Side-chain swaps in a minibinder against a TetR family regulator

The target is a TetR family transcriptional regulator from Actinomycetes. The site is a largely hydrophobic stretch of helices and loops toward the C-terminal end of this sequence: MSRATPSDPDDAQHPGSDRTPTRSGDVPVRLVSVATELFAKHGFESTSVQSIVDAAGVTKGAMYHYFDSKDDLLYEIYGRMLRVQTAQLERVASADLPVTERIRAATVDVVETSIANFDDTKIFWRSLHQLHPDKQAQVRAERRYYHERFRALIQEGQDSGEFRADVPADLVVDYHFGAVHHLSTWYRKDGWLGAGDVGRYFADMLLSALRP

The starting binder has 93 residues: SNLELELEYTFEGRGEKVYIRIKYKGGRYYIYVKDSDGNEDSFSVPDSYSLEQILDKFLEFVEGLMNEKKQVVAILAFNYLFAKLLLSLYAKQ

All structures and binding outcomes here are predictions, with no affinity measurements behind them.

The binder's first helix lies against target Tyr175, His182 and Trp186. Its second helix runs from target Trp192, past Tyr201 and Met205, to the loop around Val167. Throughout, positions up to 93 are the binder's and higher numbers are the target's. Each trial is built on the best design so far and compared with it.

So here's the deal with the p.Leu76Lys plus p.Leu87Lys variant: it is predicted to bind far worse than the start. Both leucines are on the second helix, Leu76 against target Trp186, Tyr201 and Phe202, and Leu87 against Val167, Leu171 and Val172. The variant cannot be placed reliably on the target. Burying charges in these greasy patches is the likely problem, though the blame can't be divided between the swaps.

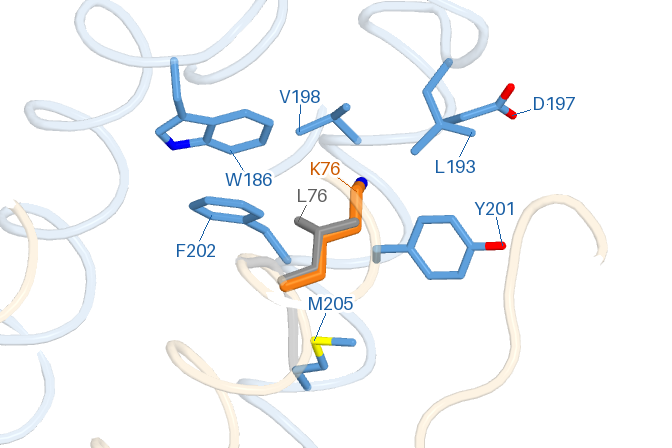
The p.Leu76Lys swap laid onto the earlier pose, with the old side chain gray, the new one orange and target residues, including Trp186, Tyr201 and Phe202, blue. Dashes in these pictures mark polar contacts in a single prediction; the text goes by what most predictions agree on, which may be fewer bonds.

With p.Phe11Leu and p.Leu59Ile, the binder is predicted to be looser than the best design so far. Phe11, on the first strand, rests on target Tyr201 and Met205, while the smaller leucine finds no lasting contact. On the first helix, position 59 keeps Trp186 but trades Thr185 for His182. Either change in packing could be responsible.

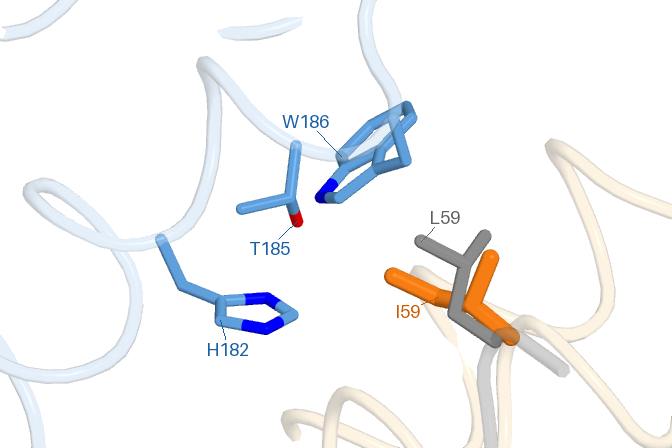
The p.Leu59Ile swap beside target His182, Thr185 and Trp186.

If you make p.Lys69Trp, predicted binding goes down sharply. Lys69, early in the second helix, lies against target Trp192, and the variant has no dependable bound arrangement. Lysine can lay its slim, flexible chain along an aromatic ring, which a rigid indole may be unable to copy here.

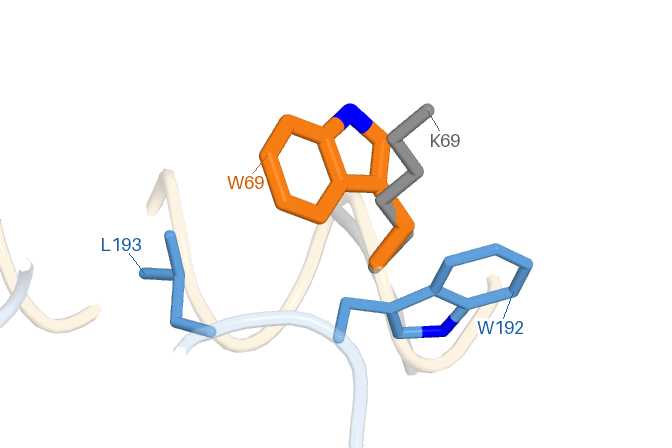
The p.Lys69Trp swap near target Trp192 and Leu193.

The p.Lys69Met plus p.Ala91Met variant is computed to bind far worse. Beforehand, Lys69 touches target Trp192 and Ala91, at the other end of that helix, touches Asp166. Afterward, the placement is too uncertain to read contacts. The cost might be the lost charge, the added bulk at 91, or both.

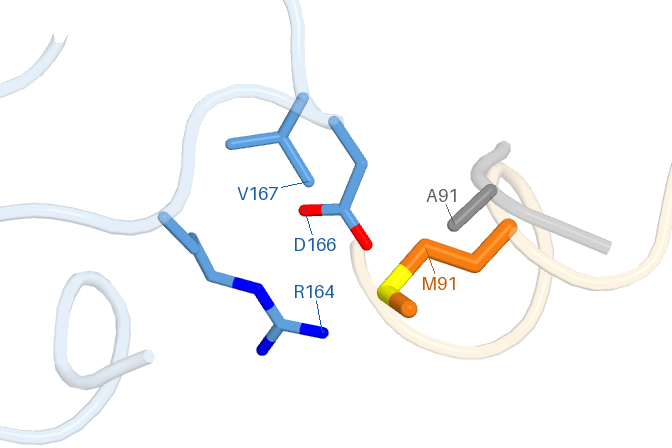
The p.Ala91Met swap near target Arg164, Asp166 and Val167.

For p.Lys69Tyr, the prediction is a much looser binder. Tyrosine still meets target Trp192, and binder Val72 now does too, but Phe11 loses Met205 and Tyr80 loses Ala209. Those distant losses suggest that accommodating the ring shifts the binder on the site.

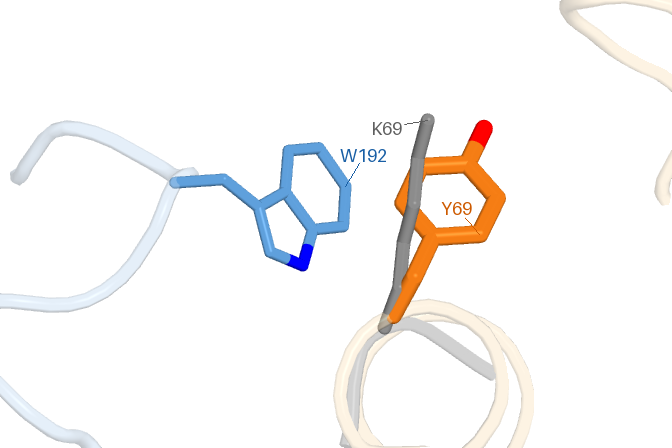
The p.Lys69Tyr swap beside target Trp192.

Make p.Leu86Ile and predicted binding goes up. Leu86, on the second helix, contacts only target Tyr175, whereas isoleucine also reaches Leu171, and binder Asn79 picks up Ala179. The side chains are the same size but branch at different carbons, so a closer shape match is the plausible reason. This swap is carried forward.

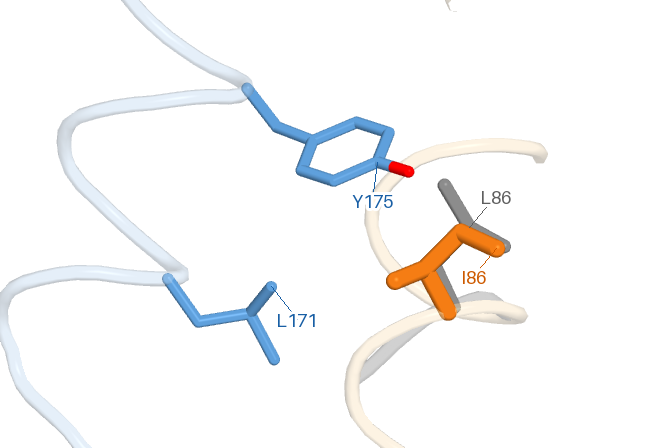
The p.Leu86Ile swap with target Leu171 and Tyr175.

Here's the deal with p.Leu55Val: it is predicted to bind far worse than the new best design so far. This first-helix position touches target His182 either way, and binder Glu52 joins it there. However, Leu51 loses Gly178 and Asn79 loses Ala179. Valine is shorter and less comfortable in a helix, which may change how the helices settle onto the target.

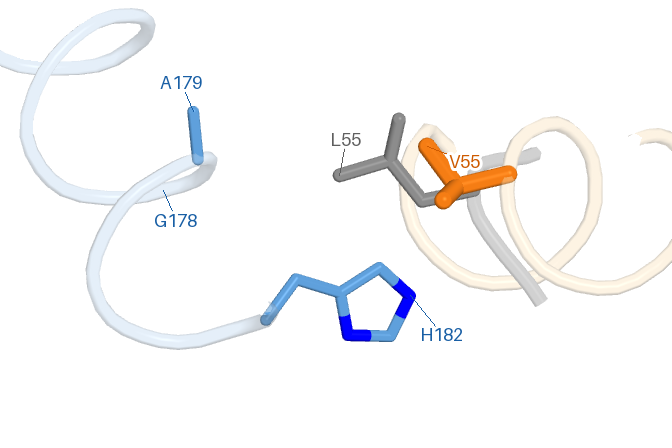
The p.Leu55Val swap with target Gly178, Ala179 and His182.

With p.Val33Ala and p.Ser88Asp, the binder is predicted to be tighter. Position 33, on the third strand, has no persistent target contact in either form. Ser88, on the second helix, only grazes target Arg164, while aspartate forms a salt bridge with it. That is the most visible explanation, although the trial doesn't separate the swaps. The gain comes despite binder Lys84 now sitting near the like-charged Arg164 and Tyr80 losing its hydrogen bond to Ser208. Both swaps join Ile86 in the best design so far.

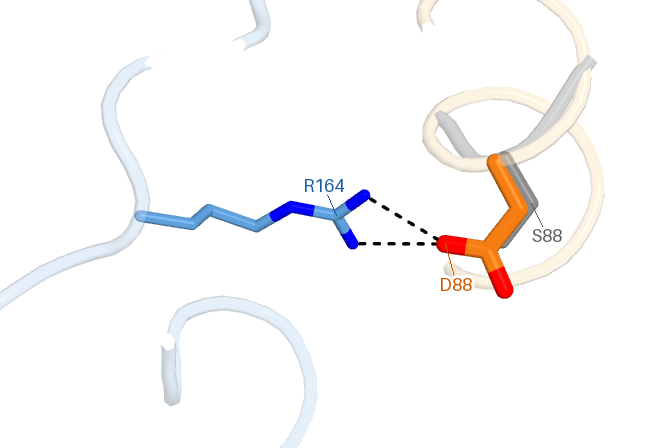
The p.Ser88Asp swap beside target Arg164.

If you make p.Phe11Leu alone, predicted binding stays put, and the swap isn't kept. In this background Phe11 touches only target Tyr201. Leucine touches Tyr201 and Met205, and binder Arg14 gains a hydrogen bond to the Trp192 backbone. This casts some suspicion on p.Leu59Ile in the earlier pair, but the background differs.

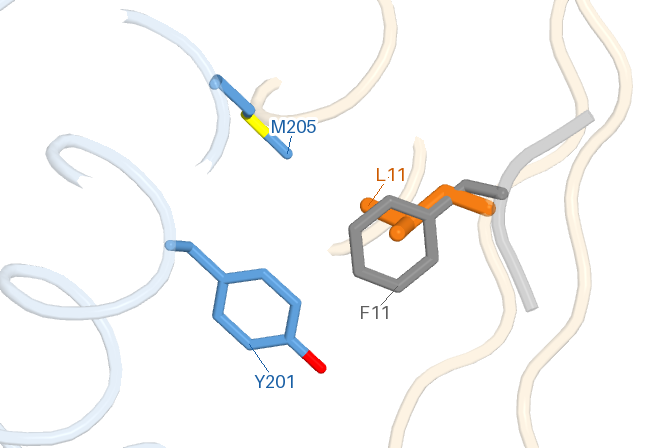
The p.Phe11Leu swap with target Tyr201 and Met205.

The p.Val73Phe variant is expected to bind about the same. Valine, on the second helix, meets target Trp192, and phenylalanine extends to Tyr201 as well. Meanwhile binder Glu16 loses Trp192 and Val72 loses Leu193, so the gain and losses may cancel. Valine stays.

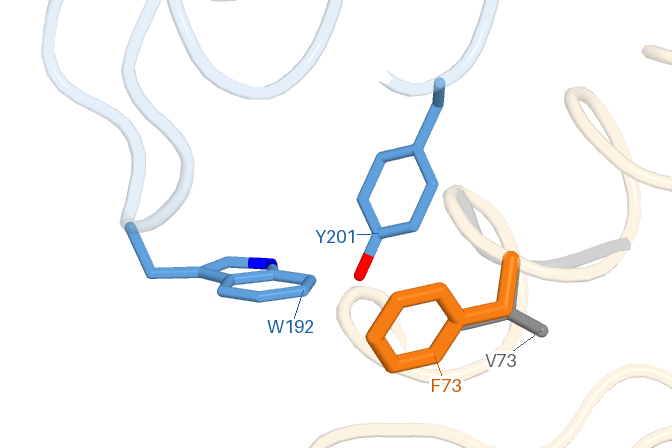
The p.Val73Phe swap with target Trp192 and Tyr201.

For p.Leu55Arg with p.Ile75Val, predicted binding is on par with the best design so far. Where Leu55 meets just target His182, arginine also stretches along Tyr175, Gly178 and Ala179 and hydrogen bonds to the Tyr175 backbone. Position 75, on the second helix, keeps Trp186. Binder Asn79 and Ala83 gain hydrogen bonds with Tyr175, but Leu51 loses Gly178, Asn79 loses Ala179 and Ile86 loses Tyr175. It looks like an even trade, and neither swap is kept.

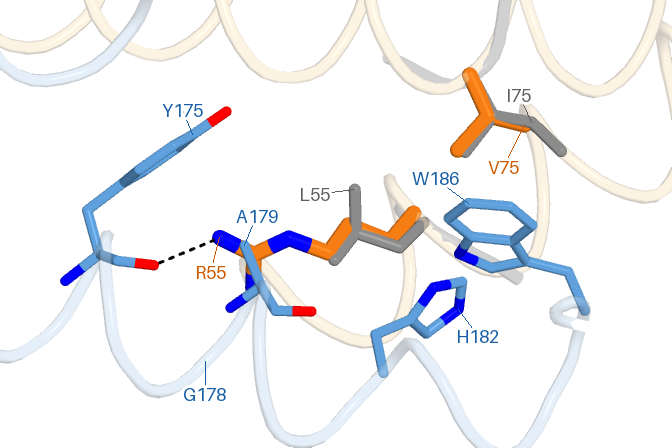
The p.Leu55Arg and p.Ile75Val swaps with target Tyr175, His182 and Trp186.

Put p.Lys69Tyr into the current background and predicted binding goes down. Tyrosine again keeps the contact with target Trp192, but binder Arg14 loses its salt bridge to Asp197, Glu16 loses Trp192 and Asn79 loses Ala179. As before, the ring seems to exact its price elsewhere in the interface.

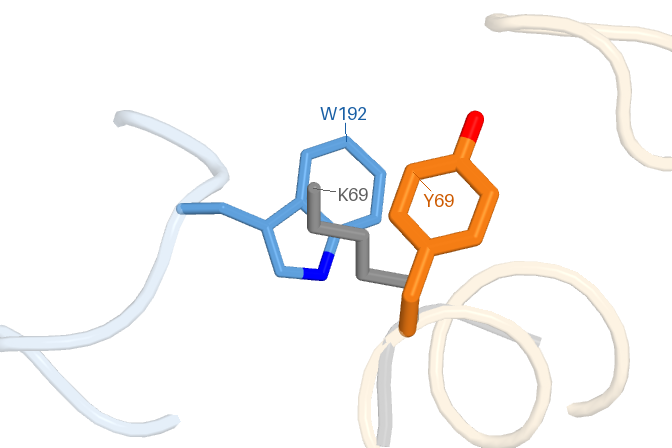
The p.Lys69Tyr swap next to target Trp192.

Here's the deal with p.Val72Tyr plus p.Leu76Ile: modelled binding is about the same. Val72, on the second helix, sits on target Trp186 and Leu193, and tyrosine adds Tyr187, Trp192 and a hydrogen bond to the Arg188 backbone. Isoleucine at 76 retains Trp186, Tyr201 and Met205 but gives up Phe202. One swap may offset the other, or both may be neutral. Neither is carried forward.

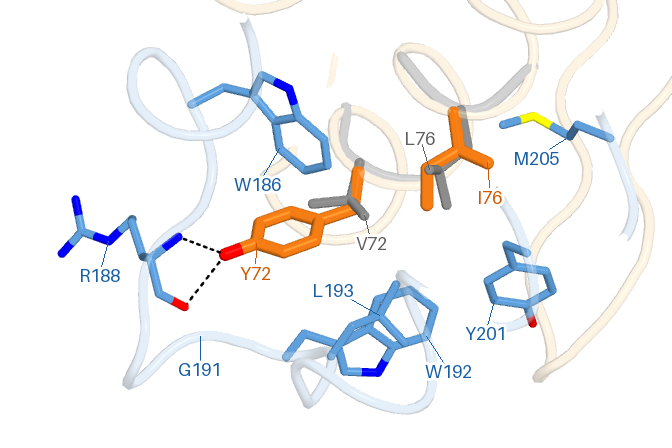
The p.Val72Tyr and p.Leu76Ile swaps with target Trp186, Arg188, Trp192 and Tyr201.

With p.Glu16Trp and p.Tyr80Phe, the binder is predicted to be level with the best design so far, which stays unchanged. Position 16, on the second strand, contacts target Trp192 either way, although binder Arg14 loses both Trp192 and its Asp197 salt bridge. Phe80 covers Met205, Ser208 and Ala209 just as tyrosine does, suggesting that the ring matters more than the hydroxyl.

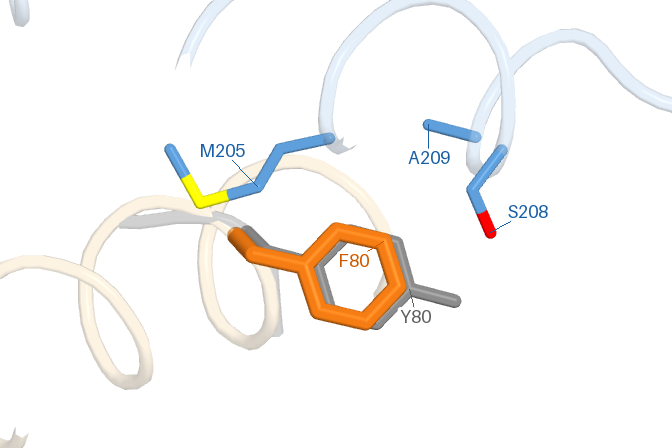
The p.Tyr80Phe swap with target Met205, Ser208 and Ala209.

If you make p.Ile75Leu, computed binding holds steady. Both isomers lean on target Trp186 and no other contact changes, so this position seems relaxed about branching. Isoleucine stays.

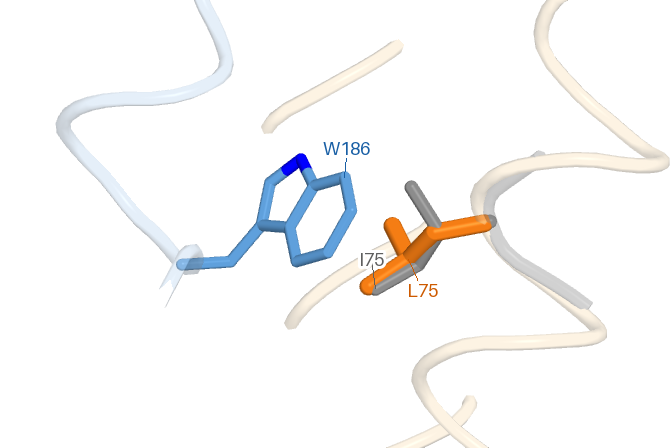
The p.Ile75Leu swap beside target Trp186.

The p.Leu51Phe plus p.Ala91Leu variant is predicted to bind far worse. On the first helix, position 51 keeps target Tyr175 and Gly178 and adds Ala179, while position 91 keeps Asp166 and adds Val167. The contacts don't explain the drop. Crowding by either larger side chain is possible.

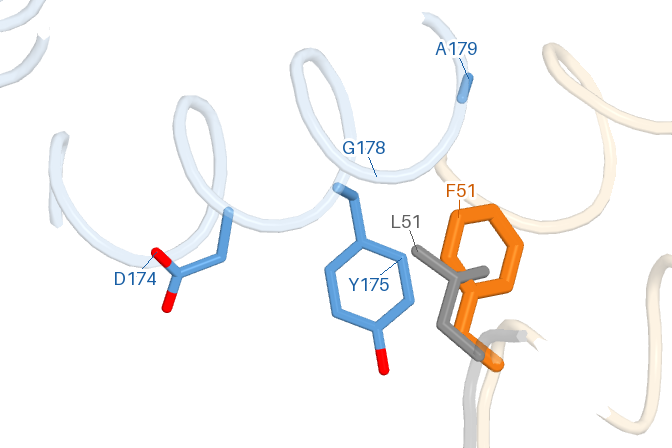
The p.Leu51Phe swap with target Asp174, Tyr175, Gly178 and Ala179.

For p.Ala77Tyr with p.Ala91Asn, the prediction is a far looser binder. Ala77, on the second helix, has no regular target partner, and Ala91 touches Asp166. The variant yields no trustworthy complex. Tyrosine might disturb the binder's own packing, or asparagine might fit poorly against the target loop.

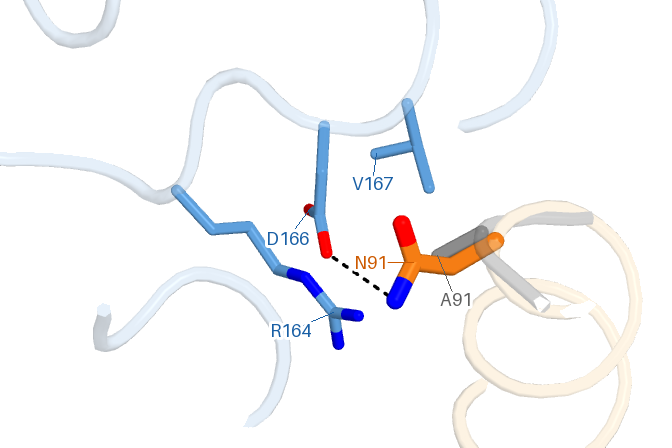
The p.Ala91Asn swap near target Arg164, Asp166 and Val167.

Make p.Phe11Ile and p.Leu76Tyr together and predicted binding falls steeply. Position 11 loses its hold on target Tyr201, and binder Glu16 loses Trp192. Tyr76 keeps all of leucine's partners and adds Leu193 and Val198. A large ring with a polar tip may suit that hydrophobic pocket poorly, but the loss at 11 could matter too.

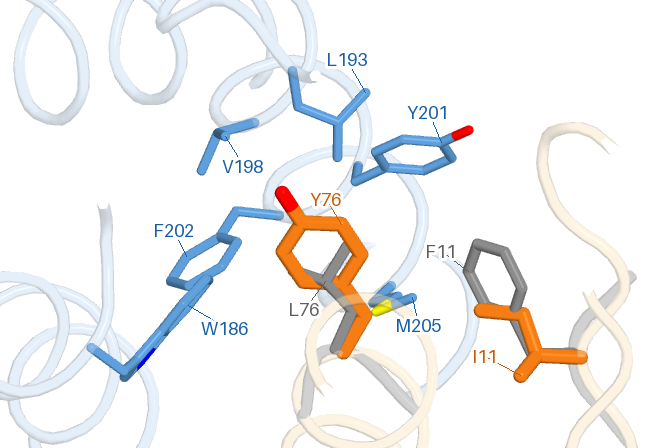
The p.Phe11Ile and p.Leu76Tyr swaps with target Trp186, Val198, Tyr201 and Phe202.

The best design overall carries p.Val33Ala, p.Leu86Ile and p.Ser88Asp. It has a confidently modelled interface and is predicted to bind far better than the start: SNLELELEYTFEGRGEKVYIRIKYKGGRYYIYAKDSDGNEDSFSVPDSYSLEQILDKFLEFVEGLMNEKKQVVAILAFNYLFAKLILDLYAKQ

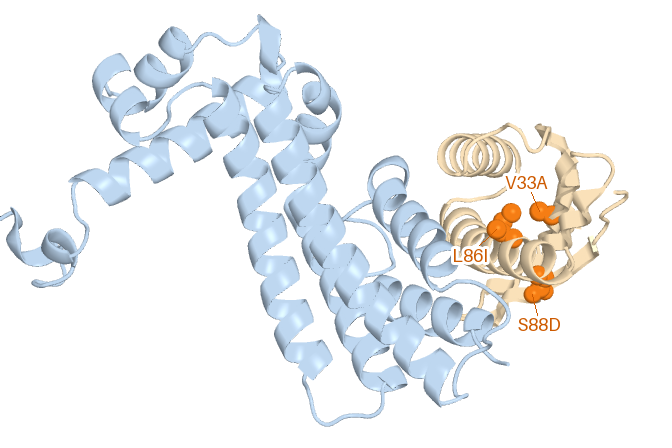
The whole final complex, with the target pale blue, the binder pale orange and the side chains that differ from the start as orange spheres.

So what does this target want? The predictions favor a hydrophobic stripe along the binder's second helix: Val72, Val73 and Ile75 around target Trp186 and Trp192, an aliphatic residue at 76 in the aromatic pocket, a ring at 80 over Met205, and Ile86, Leu87 and Tyr90 around Leu171. The first helix supports it with leucines at 51, 55 and 59. Isoleucine at 86 is the one improvement shown by a single swap, while aspartate at 88, facing target Arg164, is favored together with alanine at 33.

There is room for leucine at 11 or 75 and phenylalanine at 73, but the predictions favor keeping lysine at 69 and a side chain longer than valine at 55. They argue against aromatic rings at 69. Less firmly, because those swaps come in pairs, they also argue against lysine at 76 or 87, tyrosine at 76, and anything larger than alanine at 91. Extra contacts from a bigger side chain are not enough here to improve predicted binding.